A phenylalanine sits on a strand of the target, a cupin, among aliphatic side chains and beside a loop carrying aspartates. This is the site where a 113-residue nanobody is modelled.

Target sequence: MKVNVDDISGTLVKDNETYVVFDNTTLNKLILSKTILYPEKSTTGHKHPGQEEIYHFVHGHGTIEVDALTQEVSPGSIVLINDGAFHRVHNVSSYENLVFVCIFDGKRDH

Starting nanobody: DVQLQASGGGSVQAGGSLRLSCVASQNITKFQLTGWYRQVPGSQRERVALINGDKIIYAGSVEGRFTISRDNAKNSIYLQMNNLKPEDSAVYYCRAINFDDYWGQGTQVTVSS

Modelled complex:
């Protein structure tokens, strides 16, 4: 199955004032997710015990916190998040969305 | 920049039907999500019917009564609303999402008892 970052297919799992999130759960062990983070918004910040994540930024500019480290992100940035590491994404733009895809192991509730 | 133009609203009696149209200024096949939301004054916008890739999602309150469709050749998204109820009265907004999030200007639907 091939998808594009324009449309990863899957299920709309979040749709609020902060962001829109889609999950493609076609695979058994990995979830492909896409987040559209609105201007000047931030994700909540989470730890996911037992899960590793890959973030791939495809549109916009912002920052990501991974534990104590904050780094700038832009299209083409790939960030590896170890099991249990805190992570939070900030959209620093006042006018454009920050869009990224995530790949994480296991299921959202596992 | 993408512009969405919503139309087809109006006044009908309960049990009646309306068909909403939303025309995009660009190719709608570039959007992962297209669809319809509605809002009554003083409330948050709520989802009505969405096309997400090949999947269609309806709000429980409209399932079986409303049908969303799209015509890629006309860059248009439609909402067929049957068996309308007074609680369906709202401003209906079309939406299209890819990397950017676009909203139509809204079209008023008023359903009288």

All structures and outcomes here come from prediction, not measurement, and real binding may differ. Numbering is sequential along each chain.

That phenylalanine, the target's F22, is contacted by the nanobody's Q32 and L33 in CDR1 and N52 in CDR2. From CDR3, I97 rests on the target's V20, R95 pairs with its D15, and F99 lies against its V5, V58, H59 and V99. Each variant carries mutations in the nanobody and is compared with the template, the best design so far.

N52V leaves the modelled interface essentially unchanged. The CDR2 asparagine hydrogen-bonds to the backbone of the target's G10 and touches F22. Valine keeps only the F22 contact, and the nanobody's Q32 also loses its bond to the target's I8 backbone. These bonds appear dispensable here, but with nothing gained the template stays.

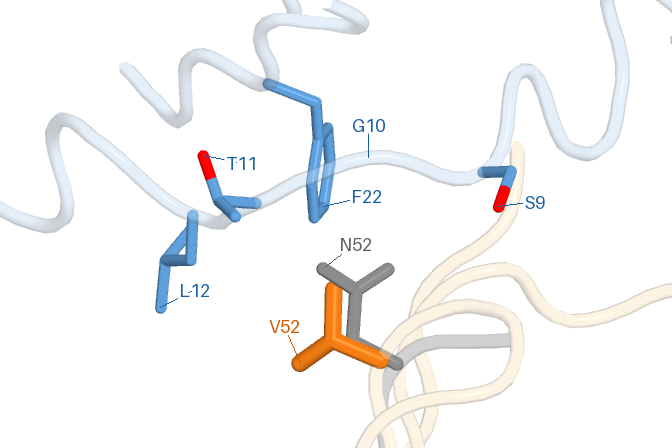
N52V near the target's G10 and F22, with the old side chain gray, the new one orange and target residues blue. Each close-up shows one of several predicted models, with close polar atoms joined by dashes; the text follows the consensus of the predictions, so the two can differ.

With R95L, the modelled interface holds about level. Leucine gives up arginine's salt bridge to the target's D15 and hydrogen bond to Y38, making no stable contact itself. Elsewhere, the nanobody's I57 replaces L33 against the target's L12, and its D101 bonds to the target's N97, which may compensate. R95 is retained.

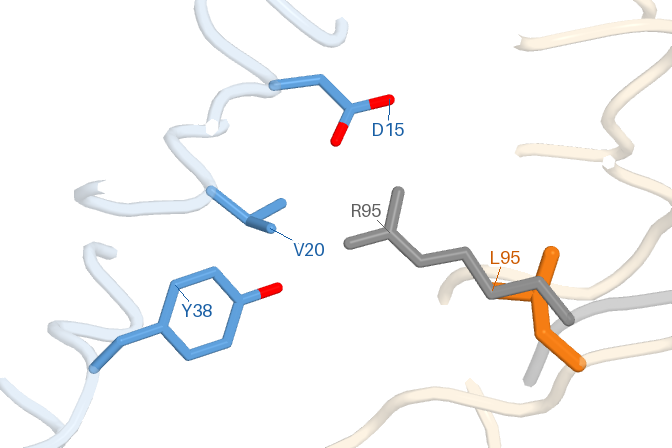
R95L with the target's D15, V20 and Y38.

K30R and L50Y together improve the modelled interface. In CDR1, lysine only grazes the target's D6, whereas arginine forms a salt bridge with it. In CDR2, the broad tyrosine ring packs against the target's L12, which leucine scarcely reaches. Either contact could account for the gain, and both mutations enter the template.

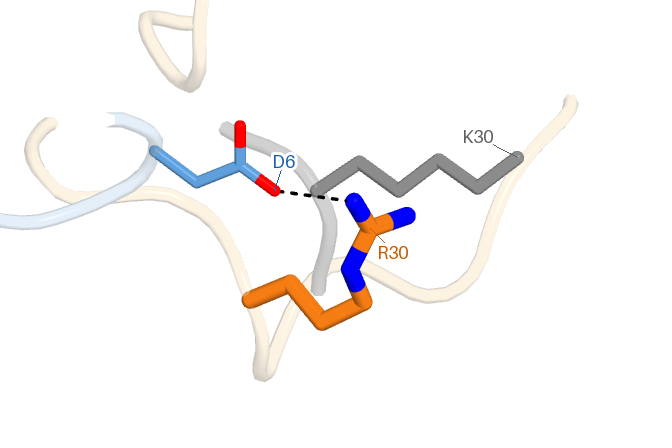
K30R beside the target's D6.

D100P makes the modelled interface deteriorate sharply. The CDR3 aspartate hydrogen-bonds to and rests against the target's N97, while proline hardly meets it. The nanobody's N98 gains bonds to the target's D6 backbone and K34, but Q32 loses its bond to I8. Proline's constrained backbone may reshape the loop unfavorably.

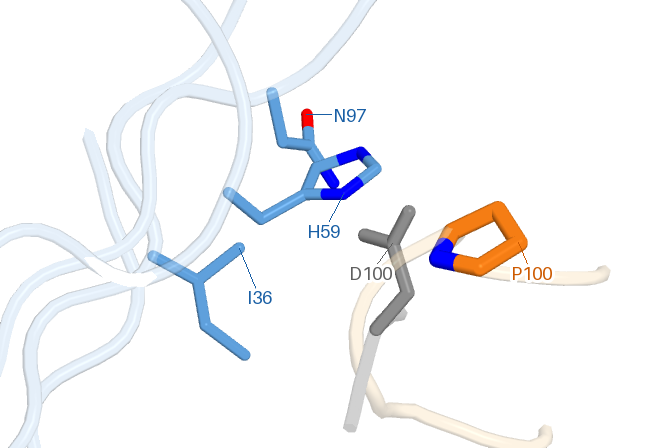
D100P near the target's I36, H59 and N97.

Pairing Q32R with N52T brings a large deterioration in the modelled interface. Arginine keeps the packing on the target's D7 and F22, adds S9, and forms a salt bridge to D7, but bonds to the backbone at G10 instead of I8. Threonine loses the backbone bonds that N52 makes to the target's G10 and L12 in this template. The mutations cannot be separated, though a new salt bridge evidently guarantees nothing.

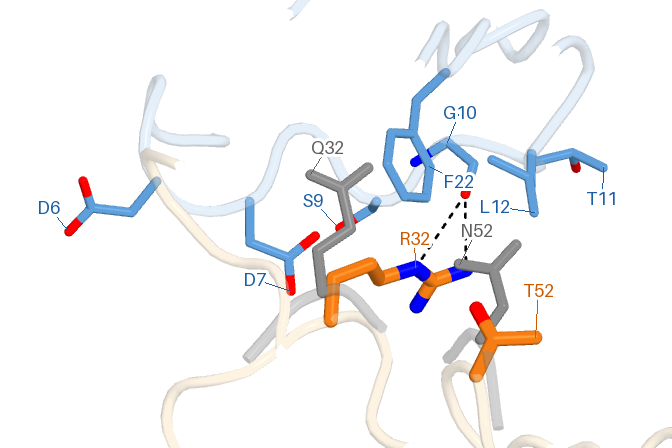
Q32R and N52T with the target's D7, S9, G10, L12 and F22.

Q32K alone causes the modelled interface to deteriorate severely. Glutamine fits against the target's D7 and F22 and bonds to the I8 backbone; with lysine, the nanobody has no reliable placement. A positive charge might seem suited to D7, but the target's K34 is also close, and lysine cannot accept hydrogen bonds as an amide does.

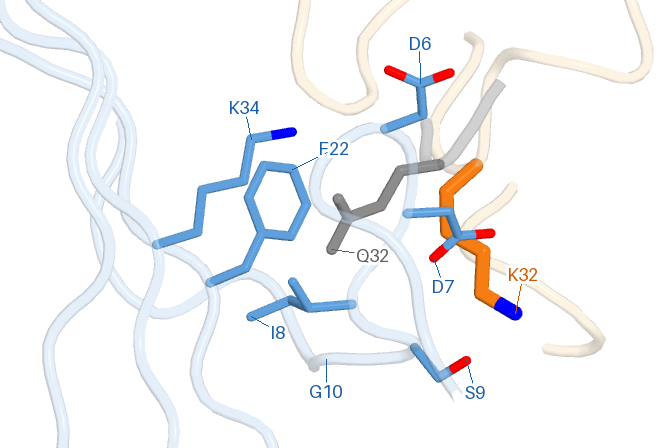
Q32K, overlaid on the earlier design's pose, with the target's D7, I8, F22 and K34.

Under L33N and D101N, the modelled interface deteriorates greatly. Asparagine at 33 still touches the target's F22, but offers a polar amide to an aromatic ring. In CDR3, asparagine at 101 preserves the bond and packing with the target's Y38 while losing I36 and the negative charge. Poorer hydrophobic contact is a plausible cause, though neither mutation is isolated.

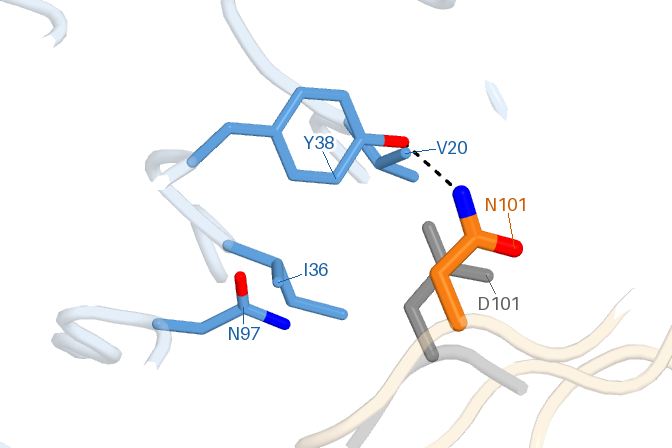
D101N near the target's I36 and Y38.

The modelled interface deteriorates markedly with R30S and R95K. Serine is too short to engage the target's D6, so that salt bridge disappears. Lysine still pairs with the target's D15 but drops the bond to Y38, and Q32 loses its bond to I8. Since leucine was tolerated at 95, suspicion leans toward R30S, without proof.

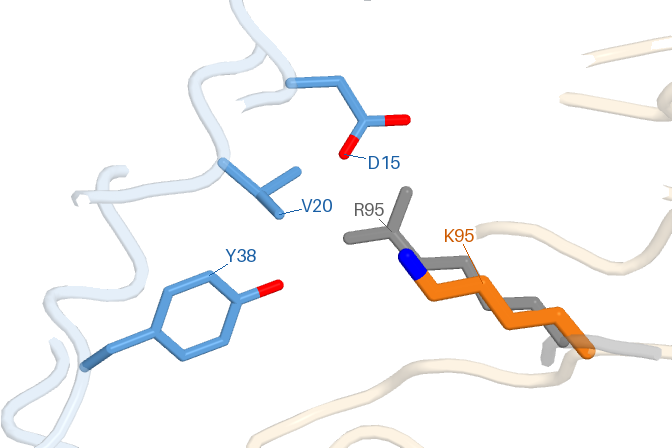
R95K with the target's D15, V20 and Y38.

I97L improves the modelled interface and joins the template. Isoleucine covers the target's V20 and F22, and leucine extends this to I36. Moving the branch one carbon farther from the backbone seems to fit this hydrophobic patch better. The nanobody's K55 also gains a bond to the target's G10 backbone.

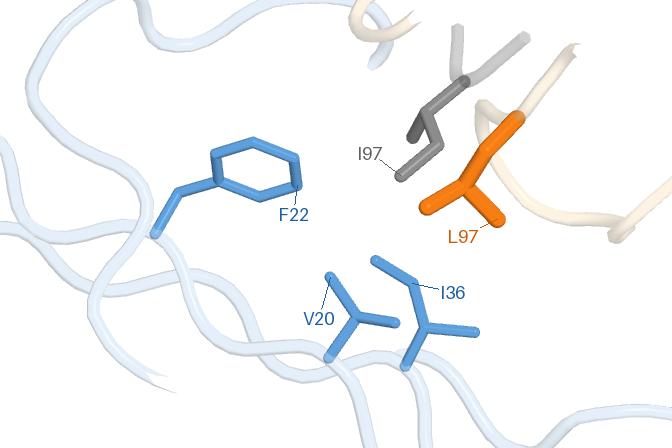
I97L against the target's V20, F22 and I36.

On Q32H, the modelled interface deteriorates substantially. In the current template, glutamine bonds to the target's K34 and to the backbone of I8 and S9. Histidine keeps K34 and the packing on D7 and F22, but trades those backbone bonds for contact with D6. The nanobody's L33 and K55 also let go of L12 and G10. A rigid ring probably cannot reproduce the amide's geometry.

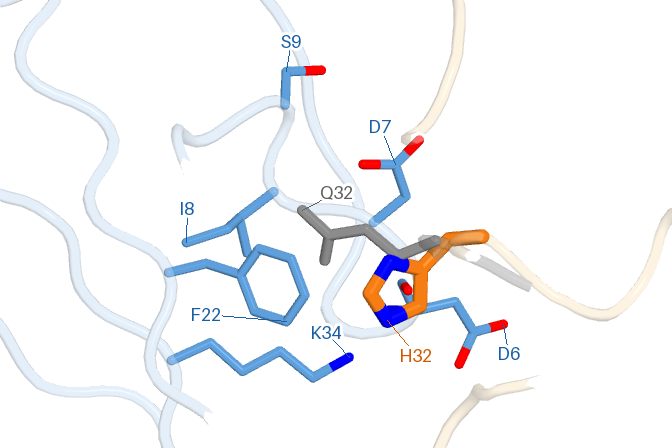
Q32H among the target's D6, D7, I8, S9, F22 and K34.

L97P produces a steep deterioration of the modelled interface, and the complex no longer has a dependable pose. Proline likely lacks the reach to cover the target's V20, F22 and I36 as leucine does, and may also bend CDR3.

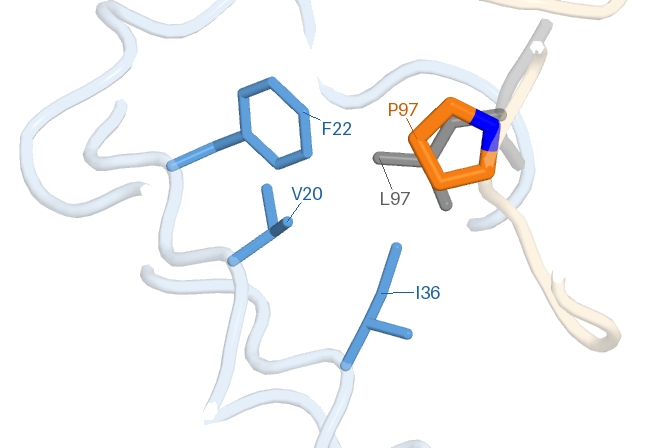
L97P with the target's V20, F22 and I36.

With L97F, the modelled interface deteriorates heavily. Phenylalanine touches the same V20, F22 and I36 as leucine, so its own contacts do not explain the result. The nanobody's K55 loses its bond to the target's G10 and D101 its packing on Y38, suggesting that the bulkier ring displaces other parts of the binder.

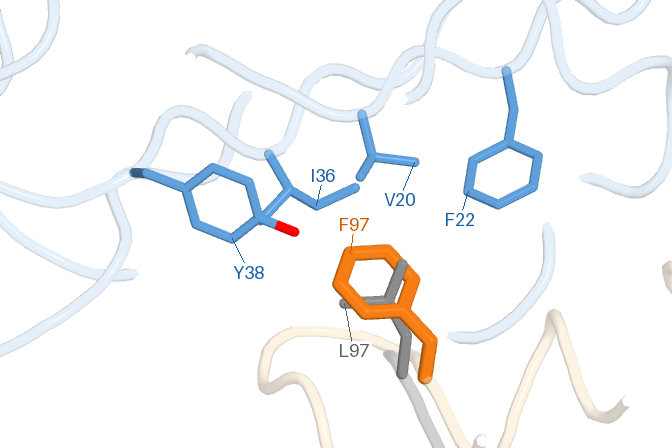
L97F near the target's V20, F22, I36 and Y38.

Q32I sends the modelled interface into severe deterioration, leaving the binding pose uncertain. Isoleucine could in principle suit the target's F22, but its side chain cannot supply glutamine's hydrogen bonds to I8, S9 and K34.

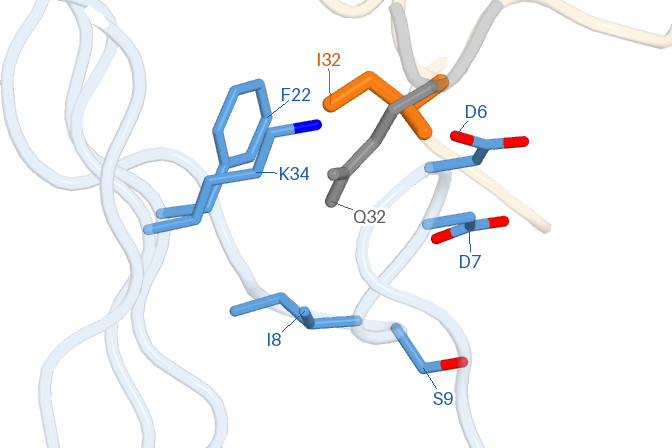
Q32I with the target's I8, S9, F22 and K34.

Combining N52H and D100V, the modelled interface deteriorates considerably. Histidine keeps asparagine's contacts with the target's G10 and F22, adds a backbone bond to S9, and packs along S9 to T11. Meanwhile Q32 loses its bonds to the I8 and S9 backbone, so histidine may be competing for that loop. Position 100 only skims the target's H59 and N97 before and after, yet valine could still be responsible.

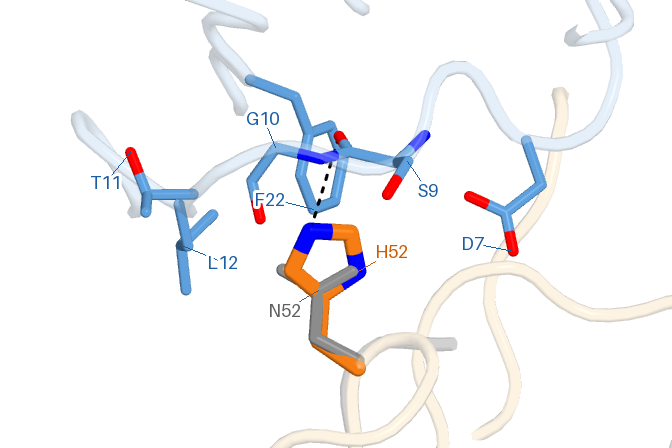
N52H beside the target's S9, G10, T11 and F22.

G53N with F99M yields a much deteriorated modelled interface. In CDR2, asparagine bonds to the target's D7 and touches S9, where glycine made almost no contact. Methionine retains phenylalanine's contacts with the target's V5, V58, H59 and V99 and the backbone bond to N97. However, Q32 and K55 lose their bonds to I8 and G10. Crowding at 53 or a looser fit at 99 could each be the cause.

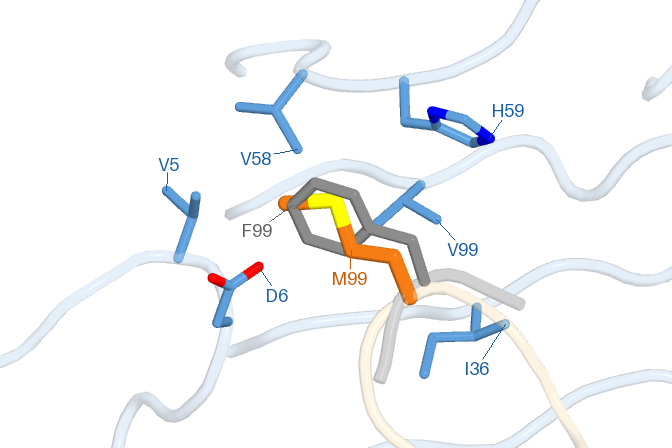
F99M among the target's V5, V58, H59 and V99.

After Q32L, the modelled interface deteriorates drastically, with no trustworthy pose. Leucine is close to glutamine in size but cannot bond to the target's I8, S9 or K34. Alongside the other substitutions here, this suggests that the position needs both the shape and the polarity of glutamine.

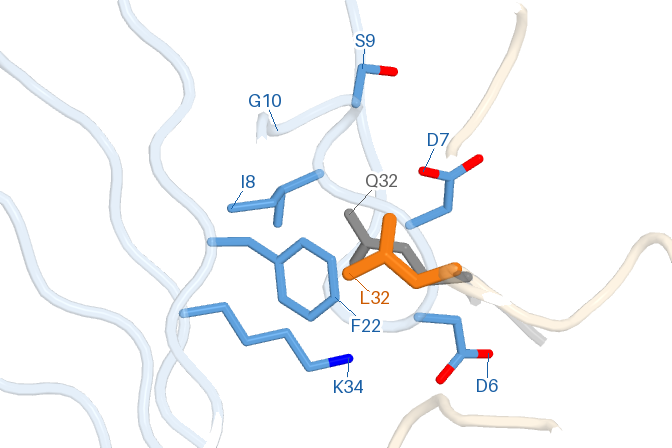
Q32L with the target's D7, I8, S9, F22 and K34.

N98R improves the modelled interface and is carried forward. The CDR3 asparagine only brushes the target's D6 and I36, while arginine packs against D6 and forms a salt bridge with it. Its length and charge appear well matched to this loop aspartate, which the nanobody's R30 also engages.

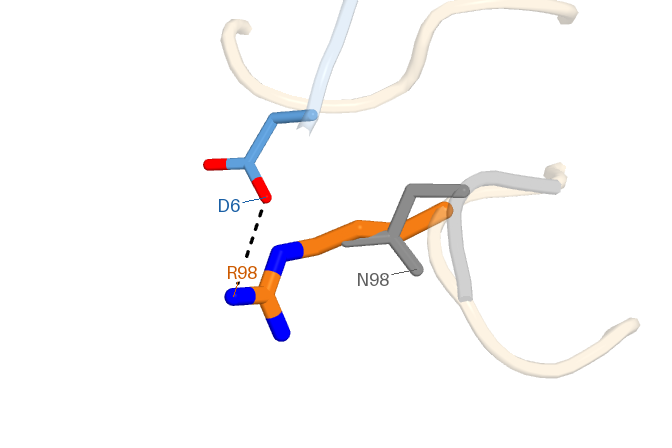
N98R beside the target's D6.

This variant is the best design overall. It carries K30R, L50Y, I97L and N98R, and its modelled interface is confidently predicted and greatly improved over the start.

Final nanobody: DVQLQASGGGSVQAGGSLRLSCVASQNITRFQLTGWYRQVPGSQRERVAYINGDKIIYAGSVEGRFTISRDNAKNSIYLQMNNLKPEDSAVYYCRALRFDDYWGQGTQVTVSS

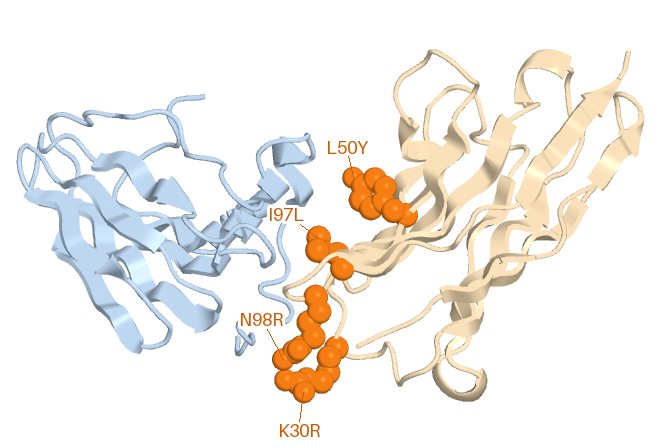
The final complex, with the target pale blue, the nanobody pale orange and side chains that differ from the start as orange spheres.

For this target, the predictions favor a closely fitted hydrophobic center with polar contacts around it. The target's V20, F22 and I36 are best served by leucine at nanobody position 97, with L33 and Y50 covering the adjoining surface out to L12. The nanobody's F99 occupies the patch formed by the target's V5, V58, H59 and V99, although its replacement is never tested alone. The clearest preference is for glutamine at 32, whose neutral amide bonds to the target's loop backbone and K34 while the side chain lies against F22.

Around this center, the predictions favor arginines facing the target's D6, at 98 and probably at 30. The nanobody's Y37, R47 and R95 meet the target's D15, and its D101 meets Y38, though R95 and N52 each tolerate an aliphatic replacement in the starting design. They argue against proline at 97 or 100, phenylalanine at 97, and basic, aromatic or aliphatic substitutes at 32. Added contacts deserve caution when they come at the expense of Q32's backbone bonds.